Interviewer: The target is a BLUF domain-containing protein from Sphingobacteriaceae.

Target sequence: MYFLIYTSYAKSTNEQMLSVLLVQAREKNKACGITGMLLYVRGTFIQLIEGEQAQVKSLYKVIQRDERHLAPVVLMEGEIAERFFSNWSMGYKSISAEQLASEESYKCLNSPSEENKHEIIQLFRILLNEHANYLPVENSFR

Starting minibinder: GKKELERKIRSYAAGIAFLDYDKKKREKVKKEILKLRKEVIAAGGDPKLLEMVDNLIILFDAPNEFIEEELKEEEKQ

Co-folded model of the target and the binder:
């Protein structure tokens, strides 16, 4: 099993564009056996995707050509024993700058490494669980 | 090496995504990123690393032009 976390500038910031993106990502992810979590912060996407290595790398190439994702940069990637978001074709959370600044564990994202990859993944899980009652991947986030 | 340079690029990208720098820190970080680009060239100009650091520069310049209040989830209804 393989994972990849990247950041990019989100060209569109309105809710309608995000809703369309999530529906499309969910459908594509199901077809390719990909699960993951998408964070949106101040016009920036931070996304974790997981699945078979060839599928994850192929999806990232598509993201690199998608006009909705400007200037993507991989934060970290590698092998994992099992999925962390197996029930989520694409989890989603929008985070305010104040929420992000108040989370101590976000500091690991400034220096992503093999040593802290599980802490980074756990941060995504914590953020998803805080909003599980509102924003499961399979439902409208509005 | 190449792995160390890539790690630095990834670290700056994460900082841009999650940290809100004031104007003085932004100028300093921008100079550091431009210096990092020169280091990539000096190390042989690997095309993957150049693409990454060029994306990093774009990512750094873009957020300030489109920074608005984050979209709020309907989490509280």
């Amino acid at each position: 099993m393989y994972f990849l976390i990247y950041t990019s500038y989100a060209k569109s910031t309105n809710e309608q564009m995000l809703s369309v993106l999530l529906v499309q990502a969910r459908e594509k992810n199901k077809a390719c056996g990909i699960t993951g979590m998408l964070l949106y912060v101040r016009g920036t996407f931070i996304q974790l995707i997981e699945g078979e290595q060839a599928q994850v790398k192929s999806l990232y190439k598509v993201i690199q050509r998608d006009e909705r994702h400007l200037a993507p940069v991989v934060l970290m990637e590698g092998e994992i024993a099992e999925r962390f978001f197996s029930n989520w074709s694409m989890g989603y959370k929008s985070i305010s700058a104040e929420q992000l600044a108040s989370e101590e564990s976000y500091k690991c994202l400034n220096s992503p490494s093999e040593e802290n990859k599980h802490e980074i993944i756990q941060l995504f899980r914590i953020l998803l669980n805080e909003h599980a009652n509102y924003l499961p991947v399979e439902n409208s986030f509005r | 090496g190449k792995k160390e340079l890539e790690r630095k690029i990834r670290s700056y990208a994460a900082g841009i995504a999650f940290l809100d720098y004031d104007k003085k820190k932004r100028e300093k970080v921008k100079k550091e990123i431009l210096k990092l680009r020169k280091e990539v060239i000096a190390a042989g100009g690997d095309p993957k690393l150049l693409e990454m650091v060029d994306n990093l520069i774009i990512l750094f310049d873009a957020p300030n032009e489109f920074i608005e209040e984050e979209l709020k989830e309907e989490e509280k209804q």

Designer: All structures and binding outcomes here are computed predictions, not assay results.

Interviewer: The binder's Ala14, in helix 1, rests against target Leu109 and Asn110. Could you help me understand the effect of A14D on recognition?

Designer: Predicted recognition suffers badly, and no reliable bound arrangement emerges. Aspartate probably forces a charge into a snug, partly hydrophobic spot. Ala14 stays.

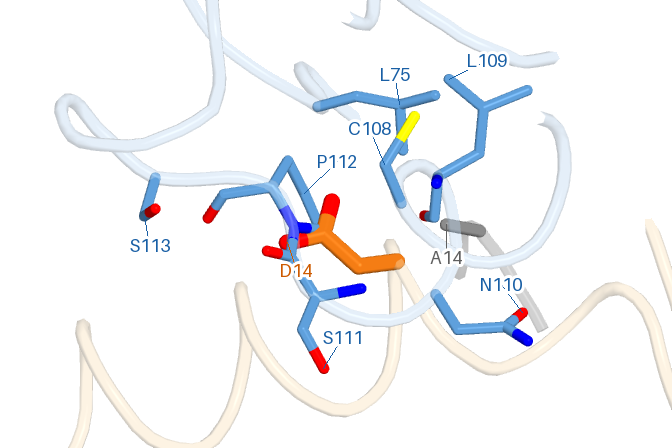
A14D overlaid on the earlier pose near target Leu109 and Asn110, with the old side chain gray, the new one orange and target residues blue. In every panel, a dashed line is a polar contact in that particular model; a bond that most other predictions lack is treated as absent in the text.

Interviewer: Binder Leu56, in helix 3, only grazes target Val73. Would L56Q strengthen the grip?

Designer: No, the predicted grip is far weaker, with no convincing pose, so Leu56 stays. Such a faint contact hardly explains that; perhaps the leucine supports the binder's own fold.

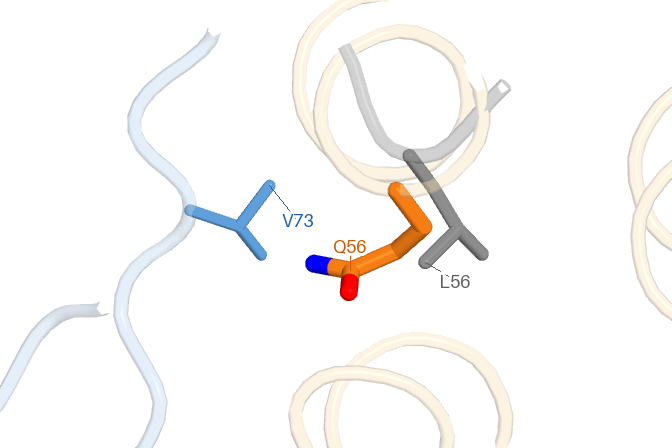
L56Q overlaid on the earlier pose, beside target Val73.

Interviewer: Binder Ala62, in helix 3, lies against target Tyr9. Rate A62D as positive, negative or null for affinity.

Designer: Negative, most likely, and it is dropped. The modelled placement becomes uncertain, plausibly because a carboxylate pressed against an aromatic ring loses water without gaining a partner.

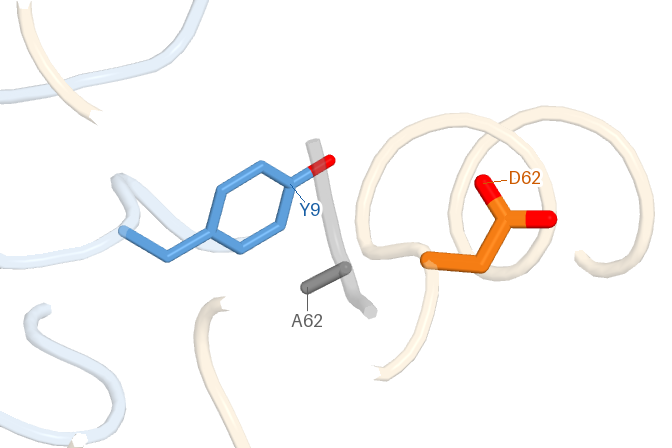
A62D beside target Tyr9.

Interviewer: What does K76M do to recognition? Binder Lys76, at the end of helix 3, has no lasting target contact.

Designer: Predicted recognition looks essentially the same. The pose shifts, but methionine finds no stable partner either, and the running best keeps its lysine.

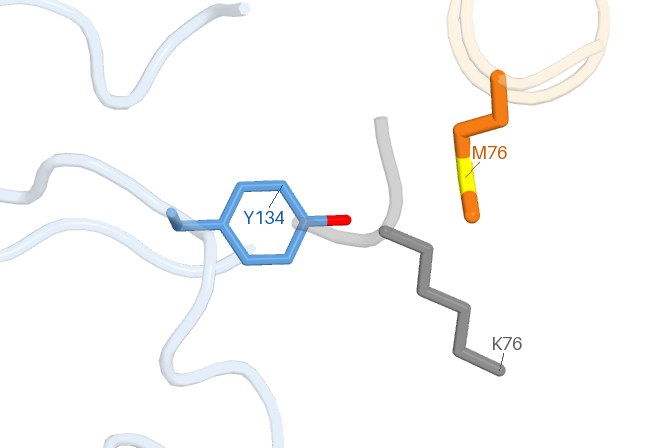
K76M near target Tyr134, with the old binder overlaid on the new pose.

Interviewer: Neither Glu70 nor Glu74, in binder helix 3, consistently touches the target. Would E70L with E74M tighten the grip?

Designer: No, modelled binding falls sharply and the pair is rejected. No trustworthy pose remains, and the contacts don't explain why. Swapping exposed charges for greasy side chains may unsettle the helix, but I can't separate the two mutations.

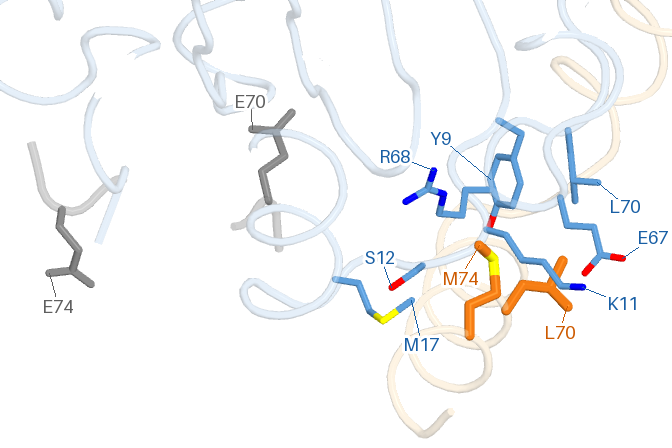
E70L and E74M overlaid on the earlier pose, near target residues including Tyr9, Arg68 and Leu70.

Interviewer: Binder Arg10, in helix 1, lies across target Val74 and Leu75 and forms a salt bridge with Glu77. Binder Glu70 has no regular partner. How do you rate R10N with E70Q?

Designer: Strongly negative in the prediction, with no dependable pose, so neither is kept. Asparagine lacks arginine's reach and charge, which makes it my suspect, though this step doesn't isolate it.

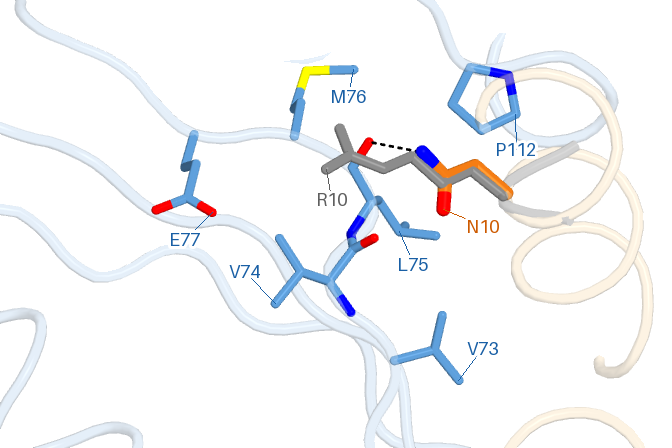
R10N near target Val74, Leu75 and Glu77.

Interviewer: In binder helix 1, Ala13 touches target Val73, and Ala14 touches Leu109 and Asn110. How do A13N and A14I together affect recognition?

Designer: Predicted recognition suffers greatly, and the binder has no clear placement. This helix face probably sits too close to the target for larger side chains. That fits A14D too, although either mutation could be responsible here. Both alanines stay.

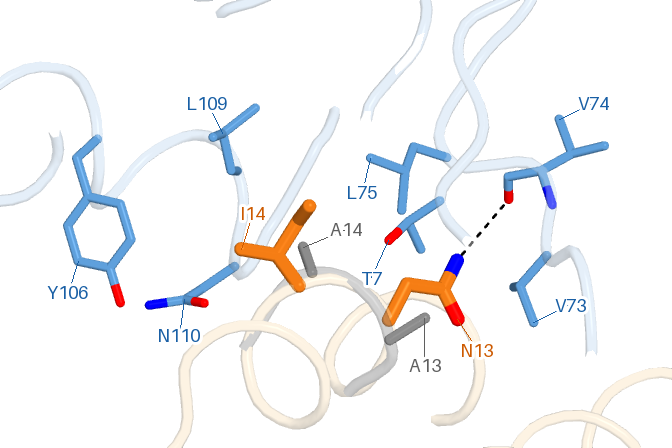
A13N and A14I near target Val73, Leu109 and Asn110.

Interviewer: Binder Glu73, in helix 3, makes no sustained target contact. Would E73R strengthen the grip?

Designer: No, predicted binding stays roughly where it was. Arginine also finds no partner, so the charge here seems unimportant. The running best is still the starting design.

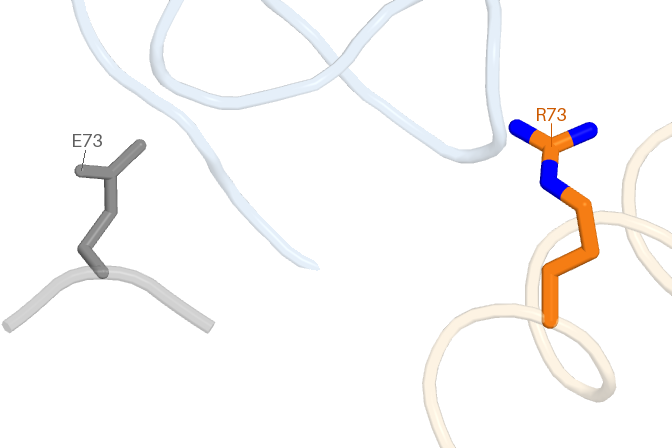
E73R, with the old binder overlaid on the new pose and no target residue close enough to draw.

Interviewer: Binder Ala17, in the loop after helix 1, touches target Ile46, and Phe66, in helix 3, leans on target Tyr9. Rate A17P with F66R.

Designer: Positive, most likely, and by a large margin, making this the running best. The pose shifts. Pro17 nestles against target Val41 and Thr44, and its backbone hydrogen-bonds to Arg42. Arg66 lies against Tyr9 and Gly43, with hydrogen bonds to Tyr9 and the backbone of Arg42 and Gly43.

Elsewhere, binder Ala14 gains a backbone hydrogen bond to target Tyr106, Phe18 trades target Ile46 and Leu109 for Ala97 and Ala101, and Leu19 leaves target Asn110. Proline may stiffen the loop while arginine supplies hydrogen bonds that phenylalanine cannot, but neither earns the credit alone.

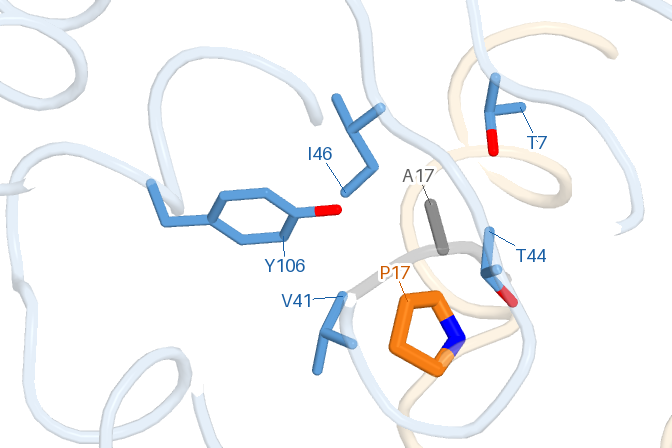
A17P near target Val41, Thr44 and Ile46.

Interviewer: Binder Pro63, in helix 3, has no persistent target contact. Help me understand the effect of P63M.

Designer: Predicted recognition improves greatly, and Met63 joins the running best. It lies against target Arg42, while binder Ala14 picks up target Leu75. The flexible, nonpolar methionine probably suits arginine's aliphatic stem, and removing proline may also regularize the helix.

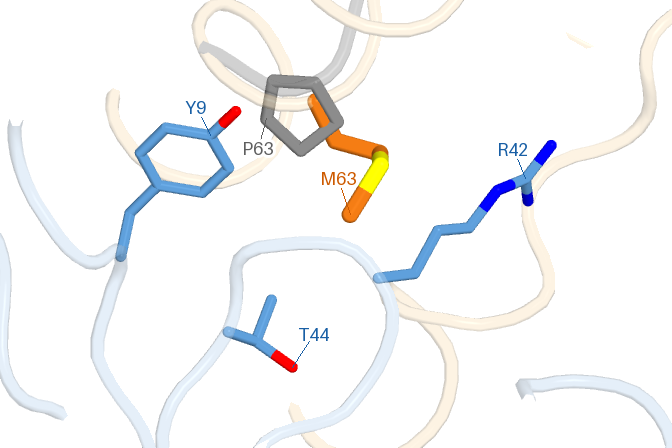
P63M near target Tyr9, Arg42 and Thr44.

Interviewer: Binder Tyr12, in helix 1, and Lys24, in helix 2, don't regularly engage the target. Would Y12F with K24G strengthen the grip?

Designer: No, computed binding hardly moves. Neither replacement engages the target, which presumably explains it, and neither is carried forward.

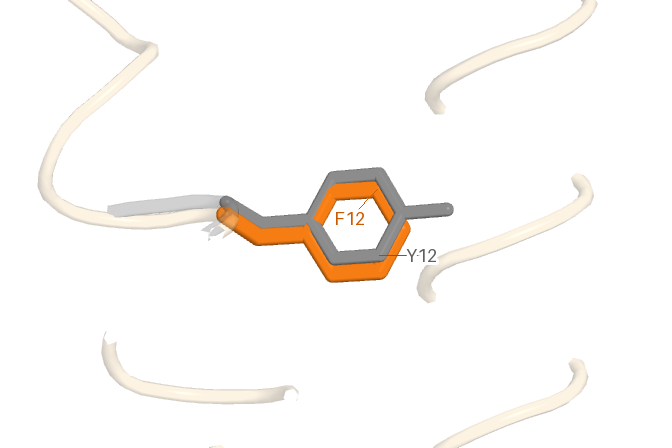
Y12F, with no target residue close enough to draw.

Interviewer: Rate A43E. Binder Ala43, in helix 2, has no steady partner on the target.

Designer: Null, most likely. Glutamate also stays clear of the target, so its charge has little to act on. Ala43 remains.

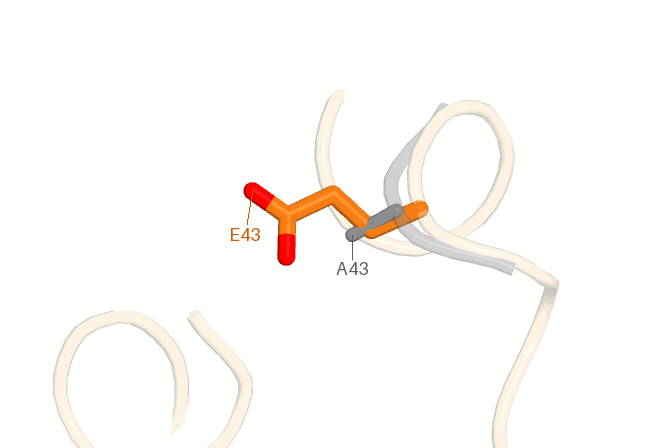
A43E, with no target residue close enough to draw.

Interviewer: In the running best, binder Glu70 now forms a salt bridge with target Arg42. What does E70Q alone do to recognition?

Designer: Predicted recognition looks essentially the same, so Glu70 stays. The salt bridge disappears and binder Arg10 loses target Val74, suggesting both contacts are dispensable. That also points toward R10N in the earlier pair, though the pose has changed since.

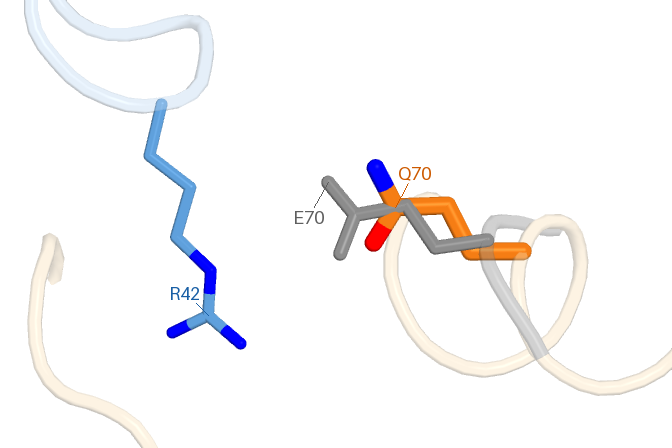
E70Q beside target Arg42.

Interviewer: Binder Tyr21, in the loop, touches target Arg42, and Ala62 touches target Tyr9. Would Y21K with A62M strengthen the grip?

Designer: No, expected binding is about level, and the pair isn't adopted. Lys21 lets go of the target, Met62 reaches target Tyr9 and Leu70, and binder Arg66 stops resting on Tyr9. Gains and losses may cancel. Given A62D, position 62 seems to tolerate nonpolar bulk better than negative charge.

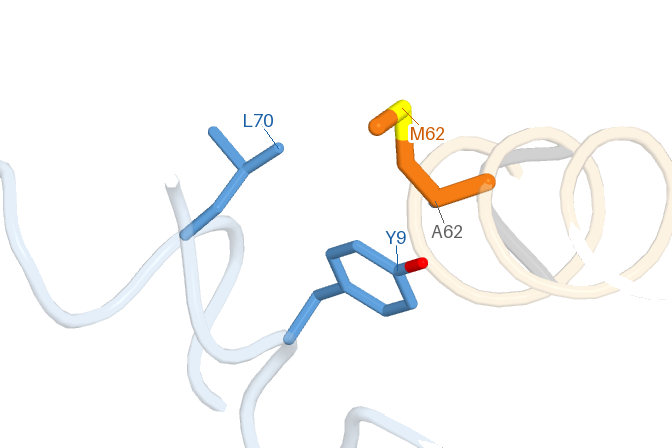
A62M near target Tyr9 and Leu70.

Interviewer: Binder Phe18, in the loop, sits against target Ala97, Leu100, Ala101 and Tyr106. Binder Arg66 touches target Tyr9, Arg42 and Gly43 and hydrogen-bonds to the Arg42 backbone. Rate F18V with R66H.

Designer: Null, most likely, so the running best stands. Val18 keeps the same neighbors. His66 touches target Tyr9 and Arg42 and hydrogen-bonds to Tyr9, while binder Pro17 adds target Ile46 and Glu70 settles against Arg42. A smaller hydrophobe and another hydrogen-bonding side chain apparently suffice together.

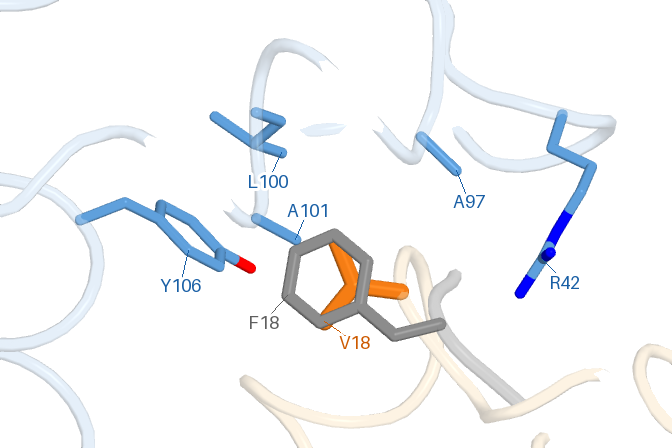
F18V near target Ala97, Leu100, Ala101 and Tyr106.

Interviewer: Binder Lys38, in helix 2, makes no lasting target contact. How does K38E affect recognition?

Designer: Predicted recognition is essentially unchanged, probably because glutamate is just as far from the interface. It isn't kept.

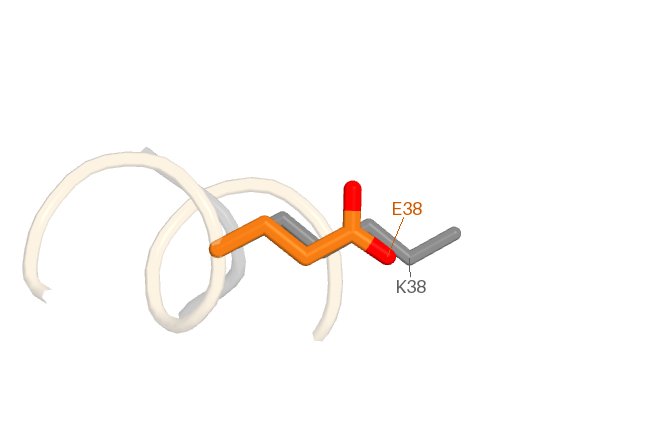
K38E, with no target residue close enough to draw.

Interviewer: Would F18Q strengthen the grip, given binder Phe18's place against target Ala97, Leu100, Ala101 and Tyr106?

Designer: No, modelled binding stays about where it was, and Phe18 remains. Of those neighbors Gln18 retains only Ala101, and binder Arg66 loses its packing against target Gly43. As valine also hinted, this patch seems to contribute less than its contacts suggest.

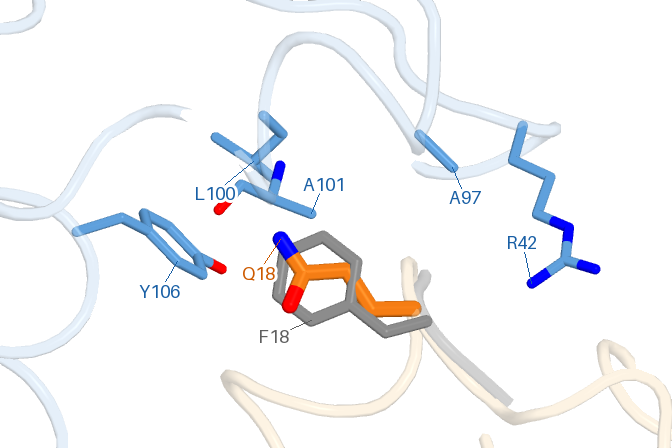
F18Q near target Ala97, Leu100, Ala101 and Tyr106.

Interviewer: Binder Ala13 touches target Val73. Rate A13L for affinity.

Designer: Negative, most likely, so it is dropped. Leu13 reaches target Val73 and Leu75, but binder Ala14 loses Leu75 and Leu59 loses Val73. Binder Arg10 leaves target Val74 for Pro112 and the Leu75 backbone, and Asn55 gains Val73. The extra bulk probably displaces a close fit, consistent with the pair containing A13N.

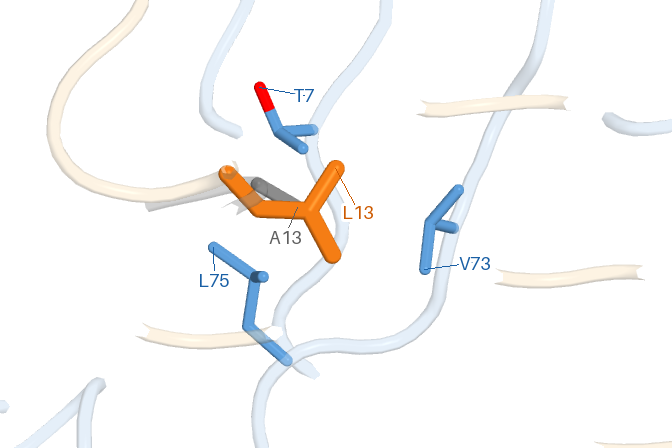
A13L near target Thr7, Val73 and Leu75.

Interviewer: Which design comes out best overall?

Designer: The one carrying A17P, P63M and F66R. It is predicted to bind far better than the start, with a confidently modelled interface.

Final sequence: GKKELERKIRSYAAGIPFLDYDKKKREKVKKEILKLRKEVIAAGGDPKLLEMVDNLIILFDAMNERIEEELKEEEKQ

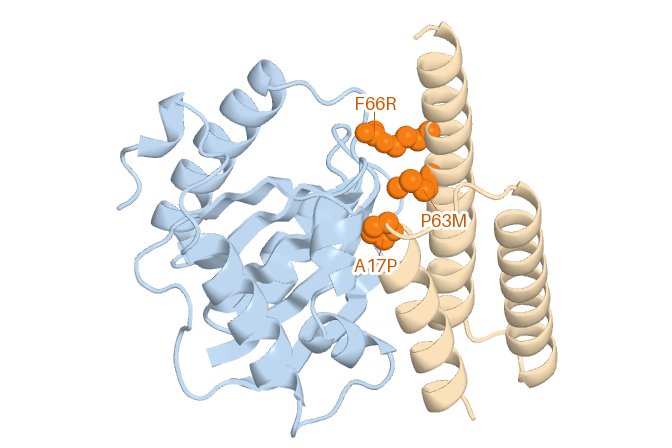
The final complex, with the target pale blue, the binder pale orange and side chains that differ from the start as orange spheres.

Interviewer: What does this target want from a binder?

Designer: The predictions favor a close fit of helix 1 against target Val73 to Leu75 and Tyr106 to Asn110, with small alanines at binder positions 13 and 14 and probably the long arginine at 10.

They also favor surrounding the target's Arg42 loop, with proline at binder position 17, methionine at 63, and a hydrogen-bonding side chain such as arginine or histidine at 66, beside target Tyr9. The evidence for 17 and 66 comes only from paired mutations. Binder Asn55, Ile58 and Leu59 complete the modelled interface around target Ala71, though no step varies them. Position 18 and the salt bridge from 70 look forgiving.

The predictions argue against bulk at 13 or 14, aspartate at 14 or 62, glutamine in place of Leu56, and making 70 and 74 hydrophobic together. Changing charges away from the interface brings no predicted gain.